Biochemist: The target is a ricin B lectin domain-containing protein from Agaricomycetes: MSSSLSSGQRYKFTNVKGGTILDLSGGDNRSLIGYEDHGGDNQRWILENGNDNQWFIKNAQSGQYINVDGQPQNGAALIVGGDQFVWNIWPDERDQSHFRIFDPNTDLNFDLADHGNPTPGTKVQLWDKTPGKGQTWIIEEA

The starting nanobody, numbered sequentially, is: QVQLVESGGGLVQAEGSLRLSCLVSGDDFSRYDLGWYRQAPGKQREFVARINSLGYISYADSVRGRFTISKDNSKKTLYLQMGSLQPEDTAVYYCRLIDYGSYWGQGTQVTVSS

Backbone model:
């Protein structure tokens, strides 16, 4: 039950290493950061289109979709925008209770910067897959 | 240290089928996140299909329903069963291990004639 993702459902994403959650920054209403859970809709994400573990990820507050700032590459910032972007979401091979979120065309995945830095405001970016838990997420209905 | 060797490519008629194999040298095969990618002449390499150690599978929209990815842990082999092939499927197909670093095979050519 807890590992099953459903289209249309609302989720929070907790970084396994940093302990912060995926947050649409209130400072710019654009950038994704790790932040302490305060229950706001800017920290809640609606998953759409679950076919073949391919998802659009929509911010519950802004209605905008997670996308990449510029070209997908190491260190590219994750942002929200009006255009949809396809993400693969599936369990981490080393700990099946946690998820990774990939750009399928590049195999870059969501990364809490600075090796999963727990400091609120830490950038969430794309990076090459590493064994680090700063790239793994607990995804649960909220 | 990890080597990936693709085989099974060739020339095939449209609407035909082909099965690609990728033999993977490595002790941890059953734990690998593996995939197939392809590159047509003058195009960027694109995702085709992926399978992880738990059997979670993803397909590119352009191949869903026509291609099937699978693996055999005892043979350390990744497969791509390609059906209903079309000329736009013509490409070099690459096997990839998606773990620490990027490990790619040499590629195998698939040519689909009309």
């Amino acid at each position: 039950m807890s590992s099953s993702l459903s289209s249309g459902q609302r989720y929070k994403f907790t970084n396994v290493k940093g302990g912060t959650i995926l947050d649409l920054s209130g400072g710019d209403n654009r950038s994704l950061i790790g932040y302490e859970d305060h229950g706001g809709d800017n920290q809640r994400w609606i998953l759409e289109n679950g076919n073949d573990n391919q998802w659009f990820i929509k911010n519950a507050q802004s209605g905008q979709y997670i996308n990449v700032d510029g070209q997908p590459q190491n260190g590219a910032a994750l942002i929200v925008g009006g255009d949809q972007f396809v993400w693969n979401i599936w369990p981490d091979e080393r700990d099946q209770s946690h998820f990774r979120i990939f750009d399928p065309n590049t195999d870059l995945n969501f990364d809490l910067a600075d090796h999963g830095n727990p400091t609120p405001g830490t950038k969430v970016q794309l990076w090459d897959k590493t064994p680090g838990k700063g790239q793994t997420w607990i995804i649960e209905e909220a | 240290q990890v080597q990936l060797v693709e085989s099974g490519g060739g020339l095939v008629q449209a609407e035909g089928s082909l099965r690609l194999s990728c033999l993977v040298s490595g002790d941890d095969f059953s734990r690998y996140d593996l995939g197939w990618y392809r590159q047509a002449p003058g195009k960027q390499r694109e995702f085709v299909a992926r399978i992880n150690s738990l059997g979670y599978i993803s397909y590119a929209d352009s191949v869903r329903g026509r291609f099937t990815i699978s693996k055999d842990n005892s043979k350390k082999t990744l497969y791509l069963q390609m059906g209903s092939l079309q000329p736009e499927d013509t490409a070099v197909y690459y096997c990839r291990l998606i773990d620490y670093g990027s490990y790619w095979g040499q590629g195998t050519q698939v040519t689909v004639s009309s």

Structural biologist: Every structure and effect on binding here comes from a prediction, not from a laboratory measurement.

Biochemist: The first design mutates the binder from R to G at position 31 and S to G at position 53. Keep, cut or indifferent?

Structural biologist: Keep; predicted binding improves, and this becomes the incumbent. Position 31 in CDR1 has no stable contact either way, and position 53 in CDR2 only grazes target E93. The pose shifts, though: binder N52 gains a hydrogen bond to E93, framework F47 moves from target P104 to N105 and T106, and binder I57 and S58 each lose a hydrogen bond. The glycines may let the loops settle differently, but neither can be credited alone.

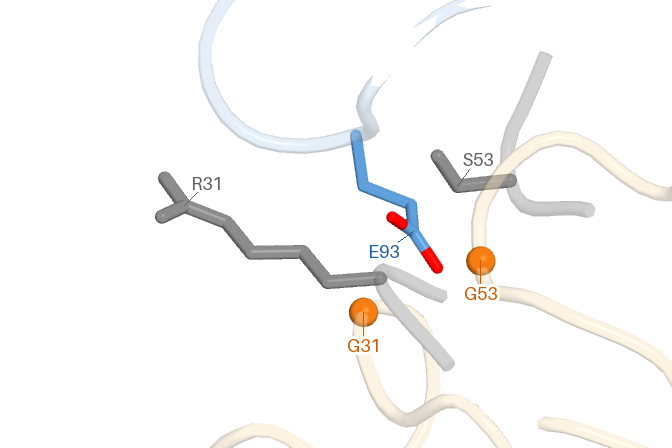
S53G and R31G with target E93, showing old side chains in gray, new ones in orange and target residues in blue. Only one of the repeated predictions is pictured each time, with dashes for its possible hydrogen bonds; a bond that most other predictions lack is treated as absent in the text.

Biochemist: What do N to E at position 52 and D to S at position 99 do to the strength of the complex?

Structural biologist: They weaken it greatly in the prediction, leaving no reliable pose. Binder N52 hydrogen-bonds to target E93, so glutamate would set acid against acid. D99 in CDR3 forms salt bridges with target R94 and K129, which serine cannot keep. Either could be responsible.

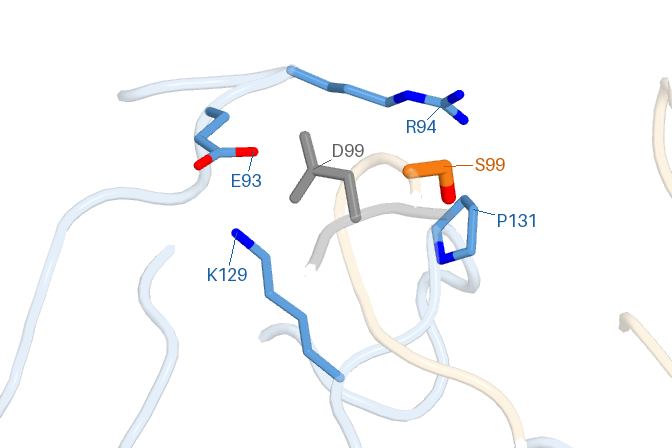
D99S with target E93, R94, K129 and P131.

Biochemist: Does R to W at position 50 raise, lower or preserve predicted binding?

Structural biologist: It lowers it sharply, and the binder finds no convincing placement. R50 in CDR2 lies against target W90, F102 and D107. Arginine can offer its flat, charged end to aromatic rings and an acid alike, whereas tryptophan is uncharged and probably too bulky here.

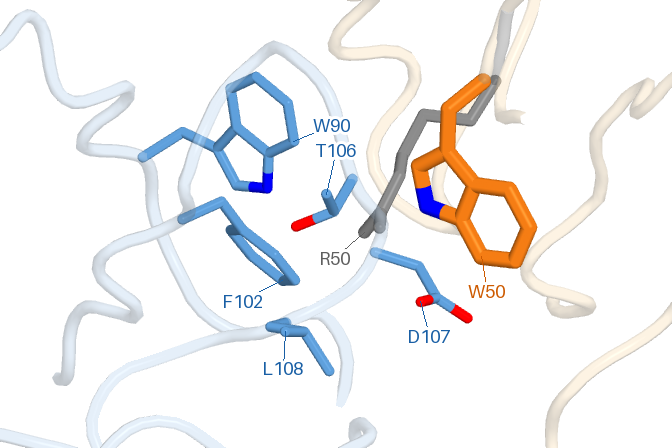
R50W laid onto the earlier pose, with target W90, F102, T106, D107 and L108.

Biochemist: Is I to S at position 98 deleterious?

Structural biologist: No, it is predicted to be advantageous, and it makes the new incumbent. In CDR3, isoleucine rests against target K129, while serine hydrogen-bonds to target D107. The pose shifts again: framework Y37 trades its hydrogen bond to D107 for one to the target's P104 backbone, F47 regains P104 and bonds to N105 through the backbone, and binder N52 loses its bond to E93. A polar group seems to suit this charged patch better than hydrocarbon.

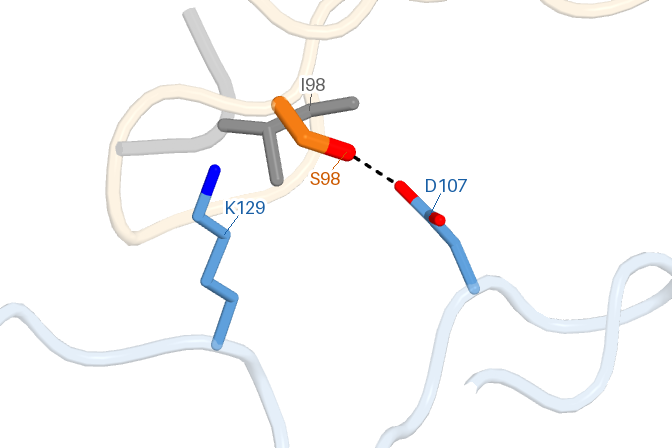
I98S with target D107 and K129.

Biochemist: True or false: against the incumbent, S to I at position 98 with Y to D at position 100 changes binding very little.

Structural biologist: False; predicted binding deteriorates badly. Isoleucine returns to target K129 and gives up the bond to D107. Binder Y100 lies along target K129, T130 and P131, but aspartate holds no lasting contact, and CDR2 loses hydrogen bonds too. Undoing the serine's gain probably explains part of the drop, and losing the ring may explain the rest.

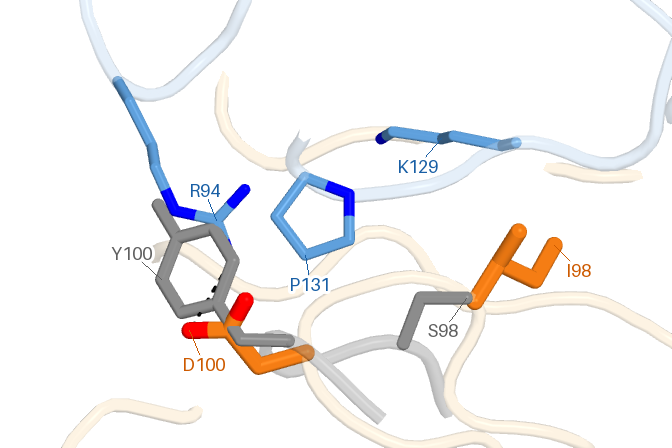
Y100D and S98I, with the old binder laid onto the new pose beside target R94, K129 and P131.

Biochemist: Give me a call on D to T at position 28 with S to R at position 98: keep, cut or indifferent?

Structural biologist: Keep; modelled binding improves, so both mutations enter the incumbent. Position 28 in CDR1 makes no persistent contact before or after. At 98, serine's hydrogen bond to target D107 gives way to salt bridges with both D107 and D128, plus contact with K129. A long, positive side chain reaching both acids is the likely explanation, though a contribution from T28 cannot be excluded.

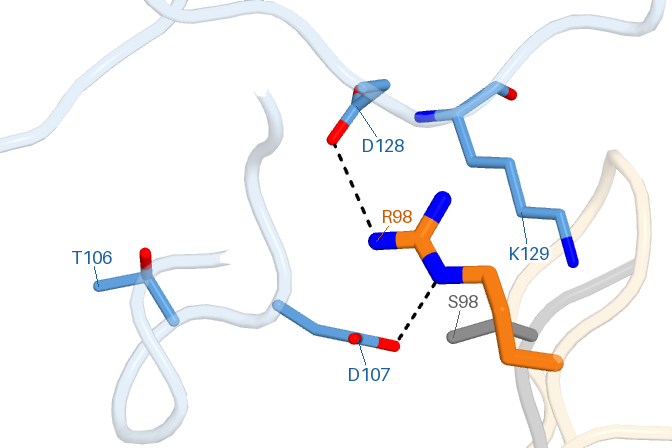
S98R with target T106, D107, D128 and K129.

Biochemist: What does G to R at position 31 do to the strength of the complex?

Structural biologist: Nothing notable in the prediction, so the incumbent keeps glycine. G31 just brushes target E93, while arginine comes near the similarly charged target R94 without evident cost. This peripheral position seems tolerant, which hints that G53 matters more in the first design.

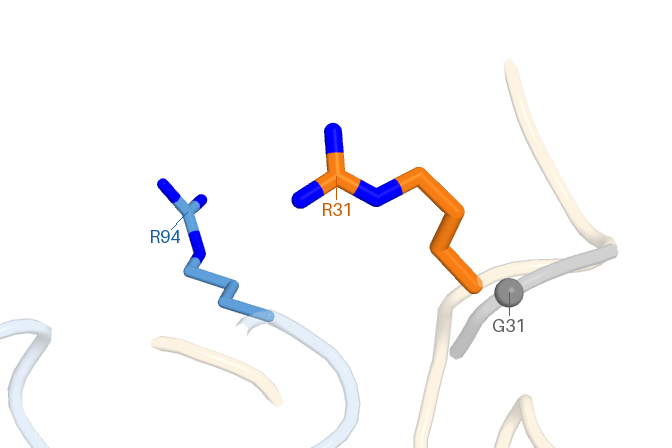
G31R with target R94.

Biochemist: Indicate whether Y to N at position 56 raises, lowers or preserves binding.

Structural biologist: It lowers predicted binding steeply. Y56 in CDR2 spreads across target W90, P91 and the N-terminal M1, S2 and S3. Asparagine retains only W90, and elsewhere binder R50 loses target F102 and P104 while R98 loses K129. The broad ring appears to help seat the whole interface.

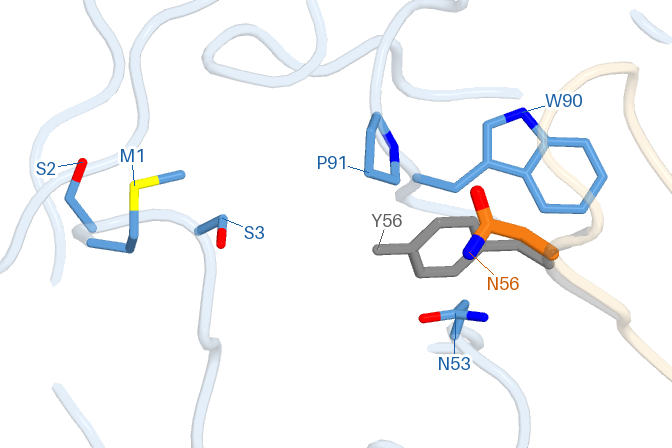
Y56N with target M1, S2, S3, N53, W90 and P91.

Biochemist: Is R to E at position 50 with R to S at position 96 deleterious?

Structural biologist: Yes, severely so in the prediction, which yields no trustworthy complex. Binder R50 and CDR3's R96 both form salt bridges with target D107. R50 also hydrogen-bonds to target N88 and touches W90, F102 and P104. The mutations remove both bridges and would put a negative charge near D107, although their separate costs are unknown.

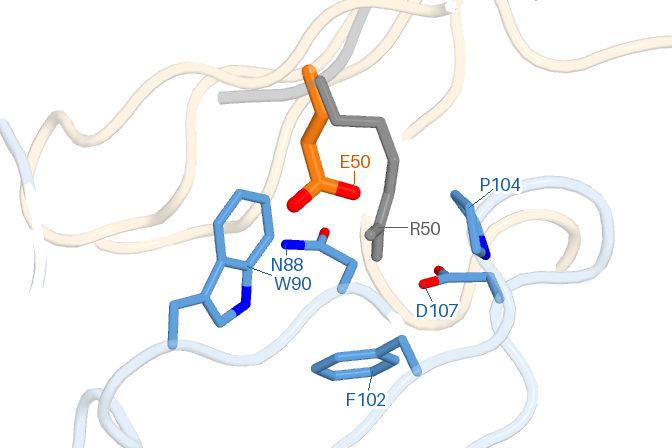
R50E laid onto the earlier pose, with target N88, W90, F102, P104 and D107.

Biochemist: True or false: R to Y at position 98 changes binding very little.

Structural biologist: False; computed binding deteriorates drastically, with no dependable pose. Tyrosine cannot replace the salt bridges to target D107 and D128. Lost charge is probably not the whole story, since serine and isoleucine both allow a pose in earlier designs. The large, rigid ring may simply not fit.

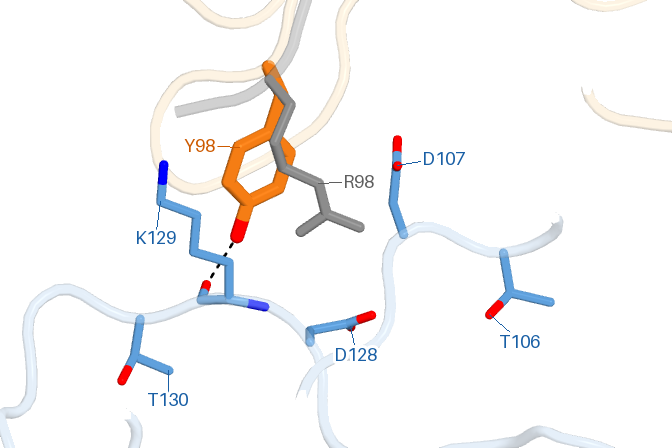
R98Y with target T106, D107, D128, K129 and T130.

Biochemist: Keep, cut or indifferent for N to V at position 52 with R to H at position 96?

Structural biologist: Cut; predicted binding worsens greatly. Valine touches target W90 just as asparagine does. Histidine still reaches target D107, but with a hydrogen bond in place of the salt bridge. Binder R50 also loses target N88 and F102, and new contacts such as binder Y32 with target E93 do not compensate. I suspect the lost charge at 96, but valine may share the blame.

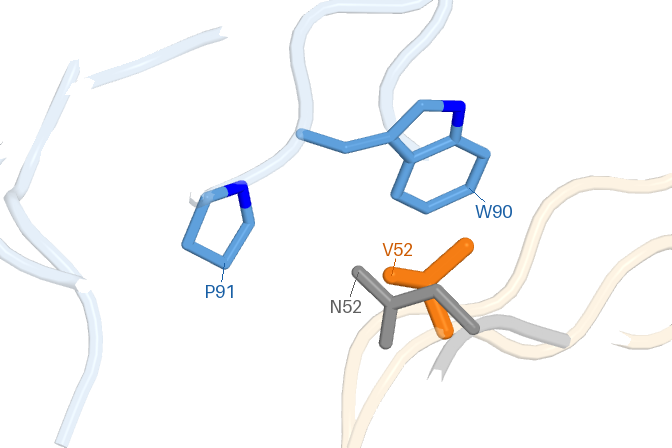
N52V with target W90 and P91.

Biochemist: What do G to I at position 55 and Y to K at position 56 do to the complex?

Structural biologist: They are predicted to weaken it greatly, and no credible pose emerges. Binder G55 only skims target M1, and a branched residue could strain this CDR2 turn. Lysine lacks the flat face that Y56 presents to target W90 and P91. That loss could suffice, given the asparagine result, so the effect of I55 stays uncertain.

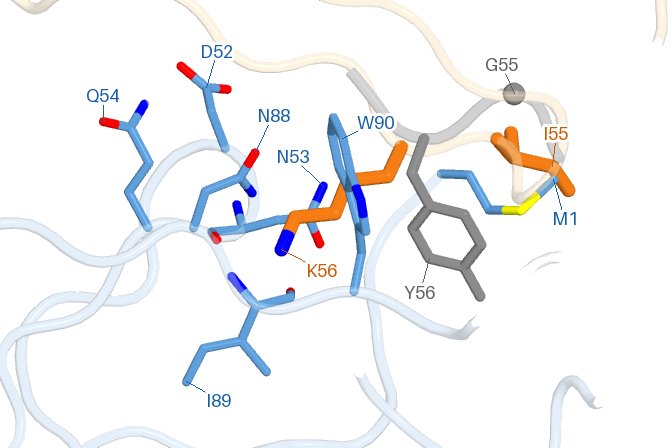
Y56K and G55I laid onto the earlier pose, with target M1, D52, N53, Q54, N88, I89 and W90.

Biochemist: Does Y to S at position 56 raise, lower or preserve binding?

Structural biologist: It lowers it heavily in the model, which cannot place the binder with confidence. Serine keeps a hydroxyl but is too short to span target W90, P91 and the N-terminus. That points to the ring as tyrosine's main contribution.

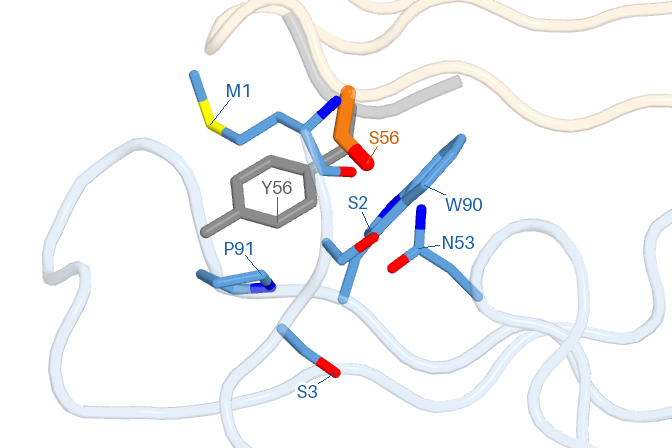
Y56S laid onto the earlier pose, with target M1, S2, S3, N53, W90 and P91.

Biochemist: Is G to R at position 31 with L to F at position 54 deleterious?

Structural biologist: Yes, the predicted loss is large, and no well-defined pose remains. Position 31, at the fringe near target E93, accepts arginine when changed alone, so suspicion falls on phenylalanine. L54 in CDR2 nestles against target P91, E93 and Q96, where a larger ring may lack room.

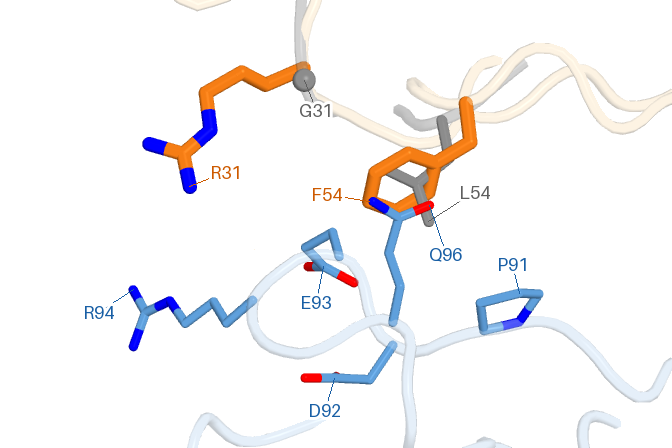
L54F and G31R with target P91, D92, E93, R94 and Q96.

Biochemist: True or false: N to L at position 52 with R to L at position 96 changes binding very little.

Structural biologist: False; predicted binding deteriorates sharply, with no reliable placement. Leucine at 52 might still lie against target W90, but at 96 it offers target D107 neither charge nor a hydrogen bond. That fits the other replacements of R96, though none tests it alone.

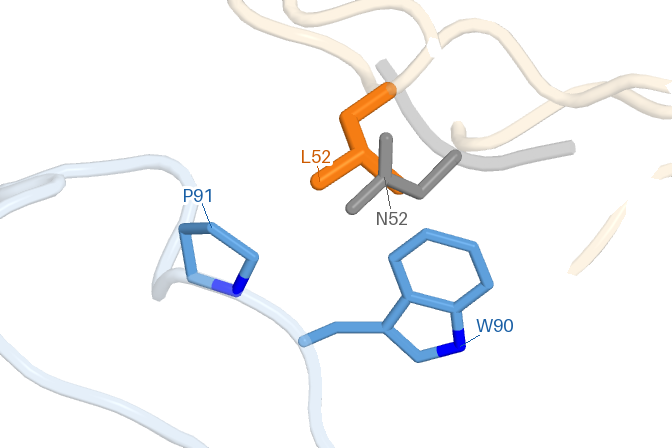
N52L with target W90 and P91.

Biochemist: Which design comes out on top?

Structural biologist: The incumbent carrying D28T, R31G, S53G and I98R. Its predicted binding is far better than the start's, with a confidently modelled interface: QVQLVESGGGLVQAEGSLRLSCLVSGDTFSGYDLGWYRQAPGKQREFVARINGLGYISYADSVRGRFTISKDNSKKTLYLQMGSLQPEDTAVYYCRLRDYGSYWGQGTQVTVSS

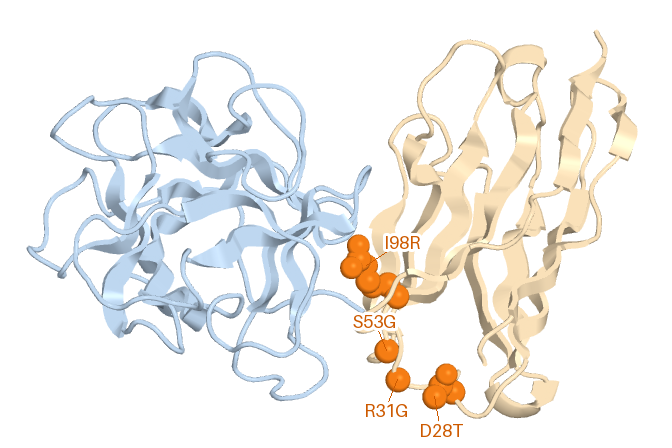
The whole final complex, with the target pale blue, the binder pale orange and side chains that differ from the start as orange spheres.

Biochemist: So what does this target want from a binder?

Structural biologist: The predictions favor arginines at binder positions 50, 96 and 98 around target D107, with R98 also reaching D128. They favor tyrosine at 56 over target W90 and P91, leucine at 54 beside it and, less certainly, N52, G53 and a Y100 against target T130 and P131. The framework contributes too, though untested by mutation: Y37 and F47 meet target P104 and N105, and R64 pairs with target D52. Position 31 accepts glycine or arginine. The predictions argue against removing positive charge near D107, giving up the ring at 56, or introducing bulky aromatics at 50, 98 and probably 54.